# An antibody Fv against a helix-turn-helix regulator

A tyrosine stands on a helix among arginines and lysines, a few residues before a loop bearing two acidic side chains. This site belongs to a helix-turn-helix transcriptional regulator from Nisaea, and the binder is an antibody Fv. All structures and outcomes here come from model predictions, and none from experiment.

Target, possibly one domain of the protein: MTSGEFKKLRKFLKLSQKEMAEALGLKRRMIQYYEKGERDGESLDIPKAVELACYALAAGVREYTFVAPKSPPKRAEISAL

Starting design: VH: EVQLQQSGPGLVKPSQTLSLTCAISGDSISSSGASWNWIRQSPSRGLEWLGRTRYRSSWRNDYAVSVKSRITINPDTSKNQFSLQLNSVTPEDTAVYYCARIYIPLNLLGDEEIKVVWGQGTMVTVSS VL: QAVVTQPASVSGSPGQSITISCTGTSSDVENPNFVSWYQQHPGKAPKLIIYEDDERPSGISYRFSGSKSGNTASLTISGLQAEDEANYYCSSYVNGLSFGGGTKVTVL

A model of the two together, with the target as the first chain:
């Protein structure tokens, strides 16, 4: 996930940077850093965990609602995500 | 407790190379999130950042435009120290020189603070 | 030319509040750029007192607060004390670390 993609998702969801931070359980300054793609000239990658949380927001998920299936997904299916 | 100890000559003749060393204790020069900076201070120009070195999968250097043609900053992992070389000095390079560790953490919650540790400073005079 | 500018001096009486401005010469201070503030007493290295516009490092008094509006950042010192008499520098990172010219704070 790029900094540009992160910003586009937030705007698509019509969230302010503050609201995006609340939705992800992060501080507002982290949203600013992810959208800038750097902190004091140091390149910044969006963590995998944040990327997957962004995917959940895009799918309309705002809180944990997992219902366990009869068996877990296969390892290859997890890697393909 | 990270500490920085500077060393080097306080008097340098015009056209020569200014060389300073900063020894690091309490951290590795290769630690992630840390950068190793040289900053100088003079009455005429105030505080002036000169450049940095840091390890991010490889050694990376950034230099201020004003000194980029004359400056080299080198890490020494075996001695856990870094150096400043400033070539072709003039009296305008007279200043107090500081080394500094700037630590910029990244965490998902953003609650870790930025930390800055300074060396003791070295007064360098450029004079005949 | 300086990336950020500060007034040369600010004075106040003990117990008062003072404010020091830091203005970008172009868009050097406004979001997404962050400002830090340093305090320097004579003969000593600078000390970080505010980072990321308004965050205080551990051990920094609540009397120091930072704010930013547009292309101007501000440092406010409330409850002014004699030990606050020092030089104060703002900094911003735009293609390198840049410092303002410094502001001498005098406690009357």
């Amino acid at each position: 996930m790029t900094s540009g993609e992160f910003k586009k998702l937030r705007k698509f969801l019509k969230l302010s940077q503050k609201e995006m931070a609340e939705a992800l359980g992060l501080k507002r300054r982290m949203i600013q850093y992810y959208e800038k793609g750097e902190r004091d000239g140091e390149s910044l990658d969006i963590p995998k965990a944040v990327e997957l949380a962004c995917y959940a927001l895009a799918a309309g998920v705002r809180e944990y609602t997992f219902v366990a299936p009869k068996s877990p997904p296969k390892r290859a299916e997890i890697s393909a995500l | 407790e990270v500490q920085l100890q500077q060393s080097g000559p306080g008097l340098v003749k015009p056209s020569q190379t200014l060389s300073l060393t900063c020894a690091i204790s309490g951290d590795s020069i290769s630690s992630s999130g840390a950068s190793w900076n040289w900053i100088r201070q003079s009455p005429s120009r105030g505080l002036e950042w000169l450049g940095r070195t840091r390890y991010r999968s490889s050694w990376r250097n950034d230099y201020a435009v004003s000194v980029k043609s004359r400056i080299t900053i080198n890490p020494d992992t075996s001695k856990n120290q870094f150096s400043l070389q400033l070539n072709s000095v003039t009296p305008e390079d007279t200043a107090v020189y500081y080394c500094a560790r700037i630590y910029i953490p990244l965490n998902l919650l953003g609650d870790e603070e930025i930390k800055v540790v300074w060396g003791q400073g070295t007064m360098v005079t450029v004079s005949s | 030319q300086a990336v950020v500018t500060q007034p040369a001096s600010v004075s106040g009486s003990p117990g008062q509040s003072i404010t020091i401005s830091c203005t970008g010469t172009s868009s050097d201070v406004e979001n997404p750029n962050f400002v830090s503030w340093y305090q320097q007493h004579p003969g000593k290295a600078p000390k970080l007192i505010i980072y990321e516009d308004d965050e205080r490092p551990s051990g920094i008094s609540y009397r120091f607060s930072g704010s930013k509006s547009g292309n101007t950042a501000s440092l406010t010192i409330s409850g002014l004390q004699a030990e606050d008499e020092a030089n104060y520098y703002c900094s911003s990172y735009v293609n390198g670390l840049s410092f303002g010219g410094g502001t001498k704070v005098t406690v009357l």

Numbering is sequential along each chain. Each trial mutates the reference, the best design so far, and is compared with it.

## Trial 1

After heavy-chain G110N and light-chain E52Y, predicted affinity is lower. CDR-H3 loses a flexible glycine and CDR-L2 an acid. Neither design can be placed reliably on the target, so contacts offer no explanation.

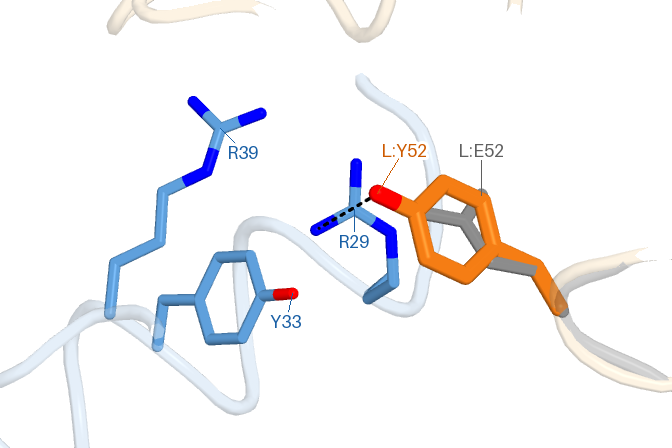
Light-chain E52Y near target R29, Y33 and R39, with the old binder overlaid on the new pose (old side chain gray, new orange, target blue). Throughout, dashed lines are the polar contacts of just the one model drawn; the text goes by what most predictions agree on, which may be fewer bonds.

## Trial 2

Heavy-chain D111N with light-chain E52G and Y93K yields a binder predicted to grip less firmly. Removing two acids and adding a lysine may suit this largely basic site poorly, but the pose remains uncertain.

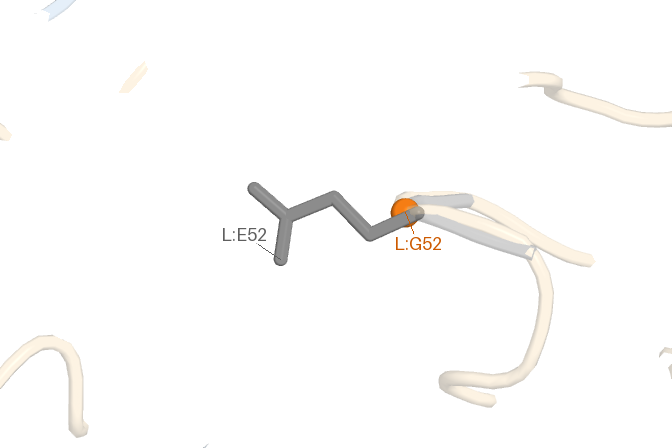
Light-chain E52G, old binder overlaid on the new pose, with no target residue near enough to draw.

## Trial 3

The mutations are heavy-chain L109H and light-chain Y93D. Predicted affinity worsens. Both CDR3 loops trade a hydrophobic side chain for a more polar one, with no dependable pose to interpret.

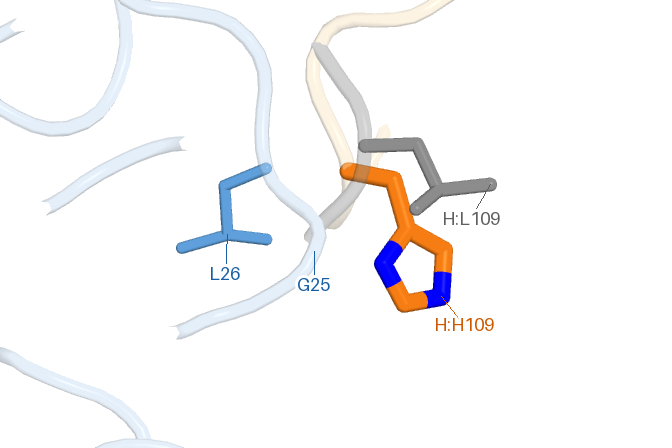
Heavy-chain L109H beside target G25 and L26.

## Trial 4

After heavy-chain R54L, D111E and I114T, predicted affinity is about the same, and the reference stays. CDR-H2 loses a charge while CDR-H3 gains a longer acid and a hydroxyl. The pose is unresolved, and opposing effects could cancel.

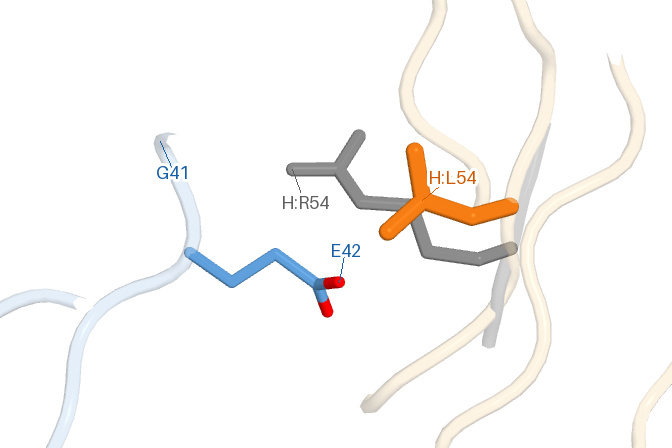
Heavy-chain R54L beside target G41 and E42.

## Trial 5

Heavy-chain E112D with light-chain E52Y and Y93E gives a weaker predicted grip. Net charge is unchanged, as one acid shortens and another effectively moves from CDR-L2 to CDR-L3. No trustworthy contacts emerge.

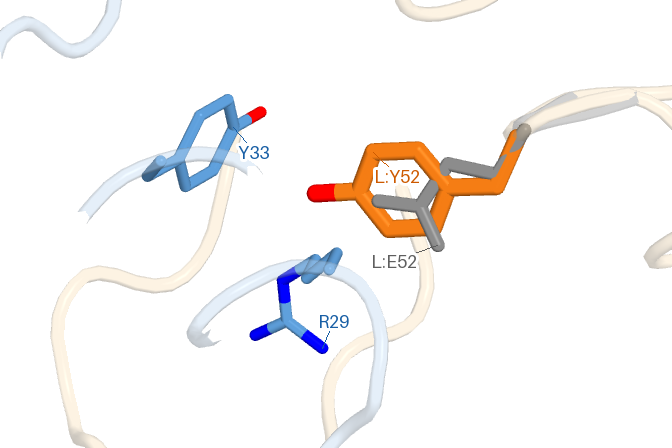
Light-chain E52Y near target R29 and Y33, old binder overlaid on the new pose.

## Trial 6

Heavy-chain L106F accompanies light-chain E52Y. Predicted affinity worsens, again without a settled pose. Every variant lacking light-chain E52 has lost ground, which suggests the acid is useful, though it never changes alone.

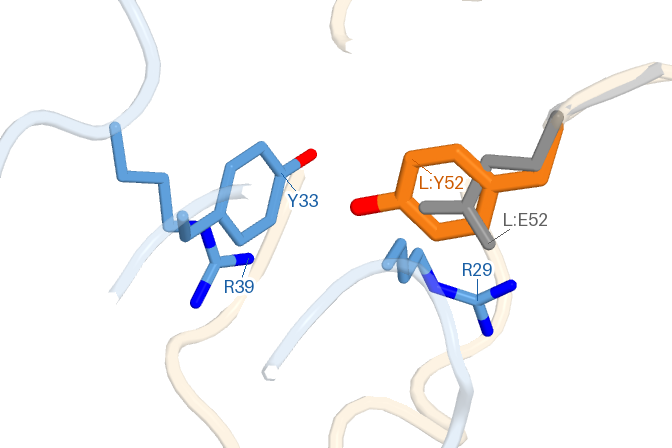
Light-chain E52Y near target R29, Y33 and R39, old binder overlaid on the new pose.

## Trial 7

After heavy-chain P105W and I114V, predicted affinity is lower. Replacing a rigid proline with bulky tryptophan could reshape CDR-H3, but the placement is too doubtful to tell.

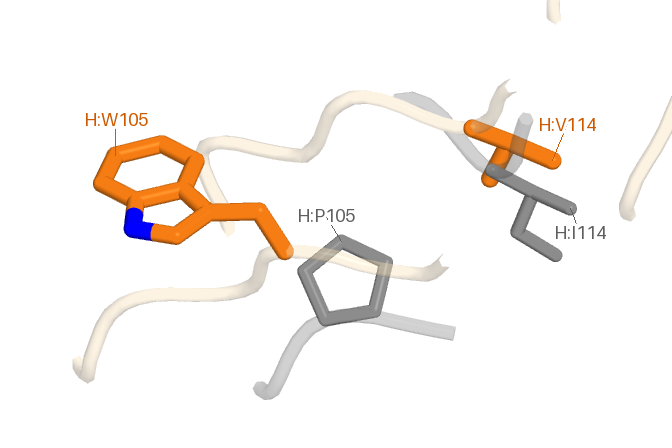
Heavy-chain P105W and I114V, old binder overlaid on the new pose, with no target residue near enough to draw.

## Trial 8

Heavy-chain L108V and I114V yield a binder expected to hold less firmly. Both trim hydrophobic surface from CDR-H3. With the pose still ambiguous, no particular contact can be blamed.

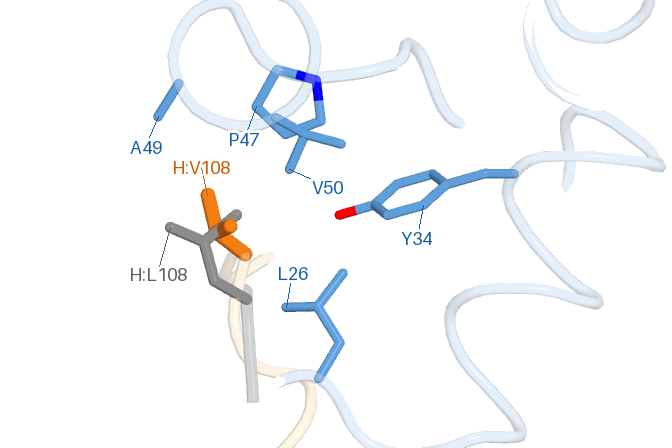
Heavy-chain L108V among target L26, Y34, P47, A49 and V50.

## Trial 9

The mutations are heavy-chain G110L and light-chain Y93W. Predicted affinity improves, and this becomes the reference.

A credible pose now appears. The tryptophan in CDR-L3 lies against D40 and G41 of the target's loop, while the leucine in CDR-H3 only grazes target M30. Glycine leaves its backbone exposed, a plausible seat for a broad ring. The leucine might instead help by restraining its own loop, and the two effects cannot be separated.

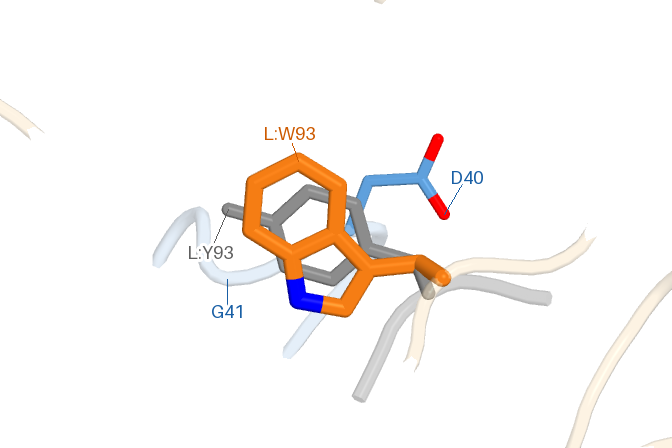
Light-chain Y93W against target D40 and G41.

## Trial 10

After light-chain F34H and E55Q, predicted affinity is higher, and both are carried forward.

In CDR-L1, histidine keeps phenylalanine's contacts with target R29 and Y33 but leaves Q32. In CDR-L2, glutamine gives up salt bridges to target K27 and R29, and merely brushes R29.

These local losses do not explain the gain, but a shift elsewhere may. Heavy-chain R52 moves its hydrogen bond from the target's D40 backbone to G41, heavy-chain I104 moves from target D40 to E42, and heavy-chain L109 reaches target V50. Heavy-chain R54 loses its packing against target E42.

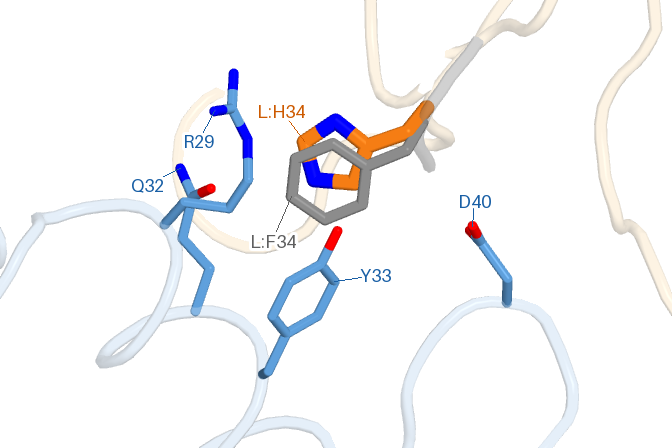
Light-chain F34H with target R29, Q32, Y33 and D40.

## Trial 11

Heavy-chain S30T and S58R with light-chain H34F yield a binder predicted to grip less firmly. Neither heavy-chain position touches the target consistently, before or after. Phenylalanine regains target Q32, but heavy-chain R52 and I104 return to target D40, and heavy-chain L109 leaves target V50. The earlier shift is undone.

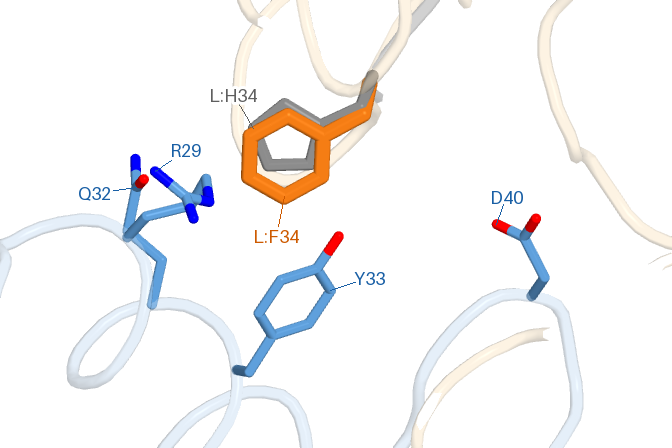
Light-chain H34F with target R29, Q32, Y33 and D40.

## Trial 12

Heavy-chain R60Y accompanies light-chain H34F. Predicted affinity worsens. Heavy-chain position 60 has no lasting target contact with either residue. Phenylalanine again touches target Q32, and heavy-chain R52 and I104 again revert to target D40. Heavy-chain D111 gains a salt bridge to target R29, while light-chain V29 loses its backbone hydrogen bond to target Q32.

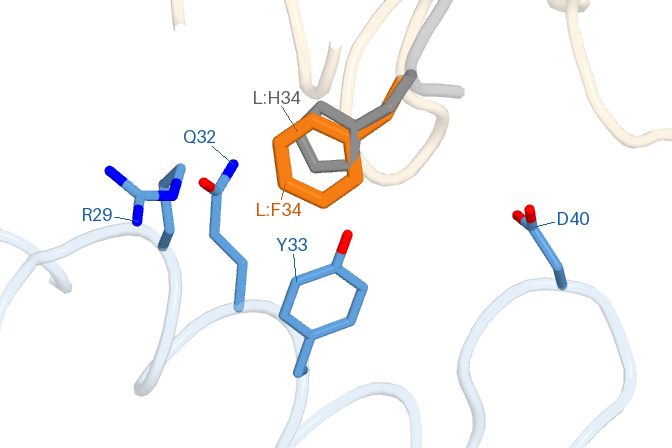
Light-chain H34F beside target R29, Q32, Y33 and D40.

## Trial 13

After heavy-chain A34V with light-chain H34F and Q55E, predicted affinity is lower. The valine, like the alanine, makes no persistent contact. Glutamate restores a salt bridge to target R29, yet the heavy-chain contacts revert as in trial 11. Phenylalanine is common to these three losses, suggesting that it favors a poorer arrangement, although no trial isolates it.

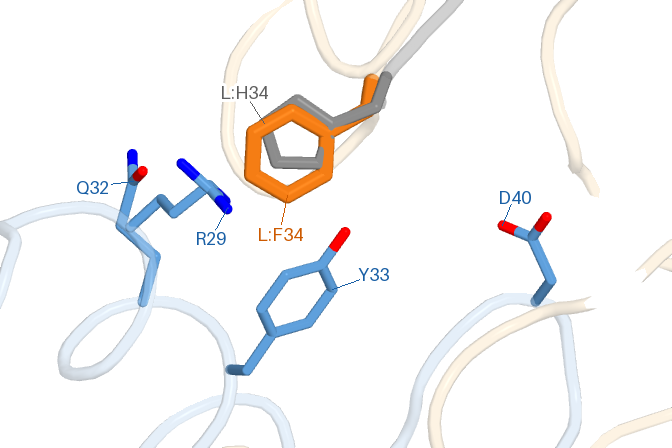
Light-chain H34F near target R29, Q32, Y33 and D40.

## Trial 14

Heavy-chain S58R and E112R with light-chain H34R yield a binder predicted to grip more firmly, and it becomes the reference.

Light-chain R34 keeps histidine's packing with target R29 and Y33 and adds a hydrogen bond to Q32. Its long stem and polar tip may offset the like charge of target R29. Heavy-chain R112 forms a backbone hydrogen bond with target R39, which glutamate only skimmed. Heavy-chain R58, like the serine, has no regular partner.

Elsewhere, light-chain E52 escapes the like charge of target D40, while heavy-chain L108 loses target Y34 and heavy-chain D111 loses its salt bridge to target K27. The credit belongs to the combination.

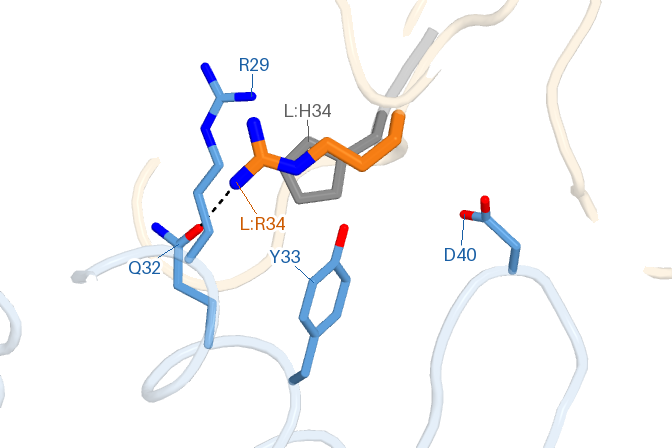
Light-chain H34R with target R29, Q32, Y33 and D40.

## Trial 15

The mutations are heavy-chain R112E and light-chain N31D and R34F. Predicted affinity worsens sharply.

Aspartate exchanges packing on target K36 for a salt bridge to R28. However, the hydrogen bonds from heavy-chain position 112 to target R39 and from light-chain position 34 to target Q32 disappear. With phenylalanine back, heavy-chain R52 returns to target D40 and heavy-chain L109 leaves target V50. These losses apparently outweigh the new charge pairing.

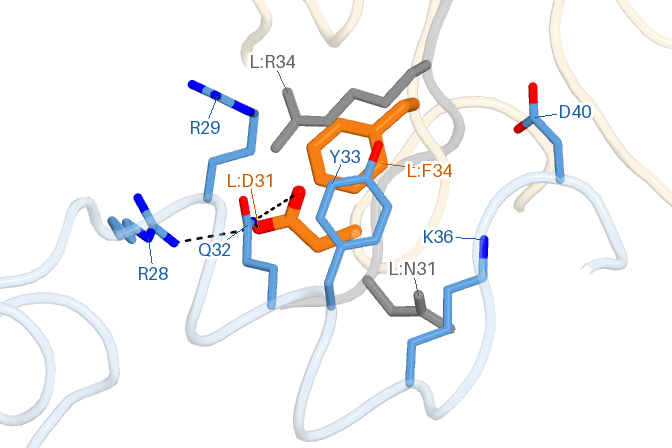
Light-chain R34F and N31D with target R28, R29, Q32, Y33, K36 and D40.

## Trial 16

After heavy-chain R112E and light-chain V29D, predicted affinity is lower. Aspartate keeps valine's backbone hydrogen bonds to target R28 and Q32 and adds a salt bridge to R28. But heavy-chain position 112 loses its bond to target R39, and heavy-chain L106 leaves target L44. The three indirect changes of trial 14 also reverse, hinting that they follow position 112.

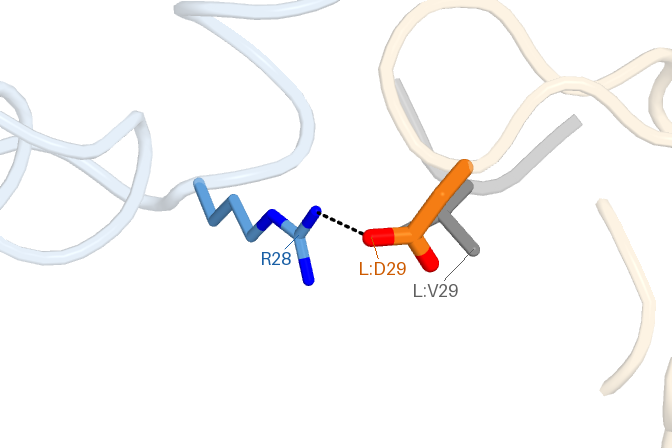
Light-chain V29D beside target R28.

## Trial 17

Heavy-chain R56E with light-chain E30D and D54T yields a binder predicted to grip far less firmly, with no reliable pose.

In the reference, heavy-chain R56 pairs with target E42, light-chain D54 with target R29, and light-chain E30 with target K7, R10 and K11. The mutations reverse the first charge, remove the second and shorten the third side chain. Any of these could contribute.

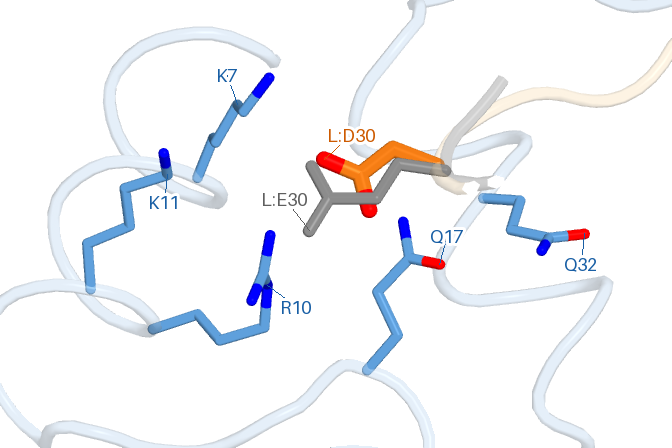
Light-chain E30D with target K7, R10, K11, Q17 and Q32.

## Trial 18

The mutations are heavy-chain R56H and P105R and light-chain N31F. Predicted affinity falls steeply, and the pose becomes uncertain.

The original residues respectively supply a salt bridge to target E42, a backbone hydrogen bond to R39 and packing against K36. Shorter, mostly neutral histidine probably replaces arginine poorly, while losing proline may loosen CDR-H3 and phenylalanine may crowd CDR-L1.

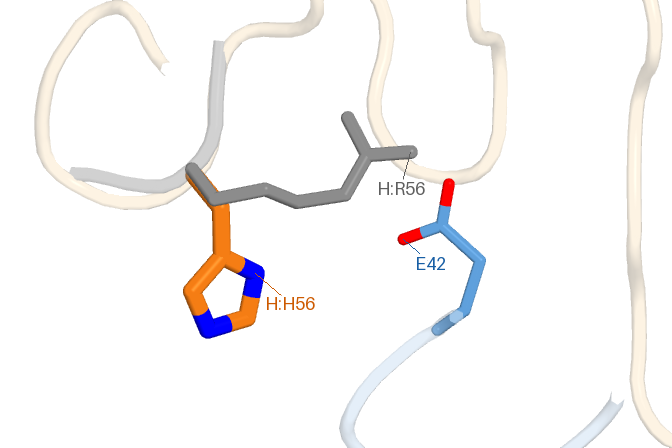
Heavy-chain R56H near target E42, with the variant overlaid on the earlier design's pose.

## What this target wants

The best design comes from trial 14. It carries heavy-chain S58R, G110L and E112R and light-chain F34R, E55Q and Y93W. Its predicted binding is far better than the start's, with moderate confidence in the interface.

Final design: VH: EVQLQQSGPGLVKPSQTLSLTCAISGDSISSSGASWNWIRQSPSRGLEWLGRTRYRSRWRNDYAVSVKSRITINPDTSKNQFSLQLNSVTPEDTAVYYCARIYIPLNLLLDREIKVVWGQGTMVTVSS VL: QAVVTQPASVSGSPGQSITISCTGTSSDVENPNRVSWYQQHPGKAPKLIIYEDDQRPSGISYRFSGSKSGNTASLTISGLQAEDEANYYCSSWVNGLSFGGGTKVTVL

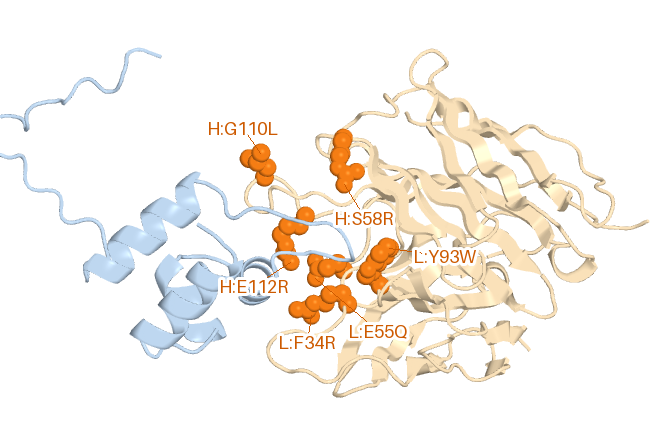
The final complex, target pale blue and binder pale orange, with side chains that differ from the start as orange spheres.

The predictions favor charges matched to each patch. Heavy-chain R52, R54 and R56 meet target E42. Light-chain E30 faces target K7, R10 and K11, while light-chain E52 and D54 meet target R29, with E52 also reaching R39 and Y33.

They also favor hydrophobic CDR-H3 side chains. Heavy-chain I104, L106, L108, L109 and I114 together cover target M30, Y33, R39, D40, E42, L44, P47 and V50, and heavy-chain P105 and R112 add backbone hydrogen bonds with target R39. Light-chain position 93 suits a broad aromatic ring over target D40 and G41, and light-chain position 34 suits histidine or arginine beside target Y33.

With the caution that every trial combines mutations, the predictions disfavor returning phenylalanine to light-chain position 34 or glutamate to heavy-chain position 112, and replacing heavy-chain R56, heavy-chain P105 or light-chain E52. An added salt bridge to target R28 or R29 does not appear to make up for a disturbed fit along the target's R39–L44 loop.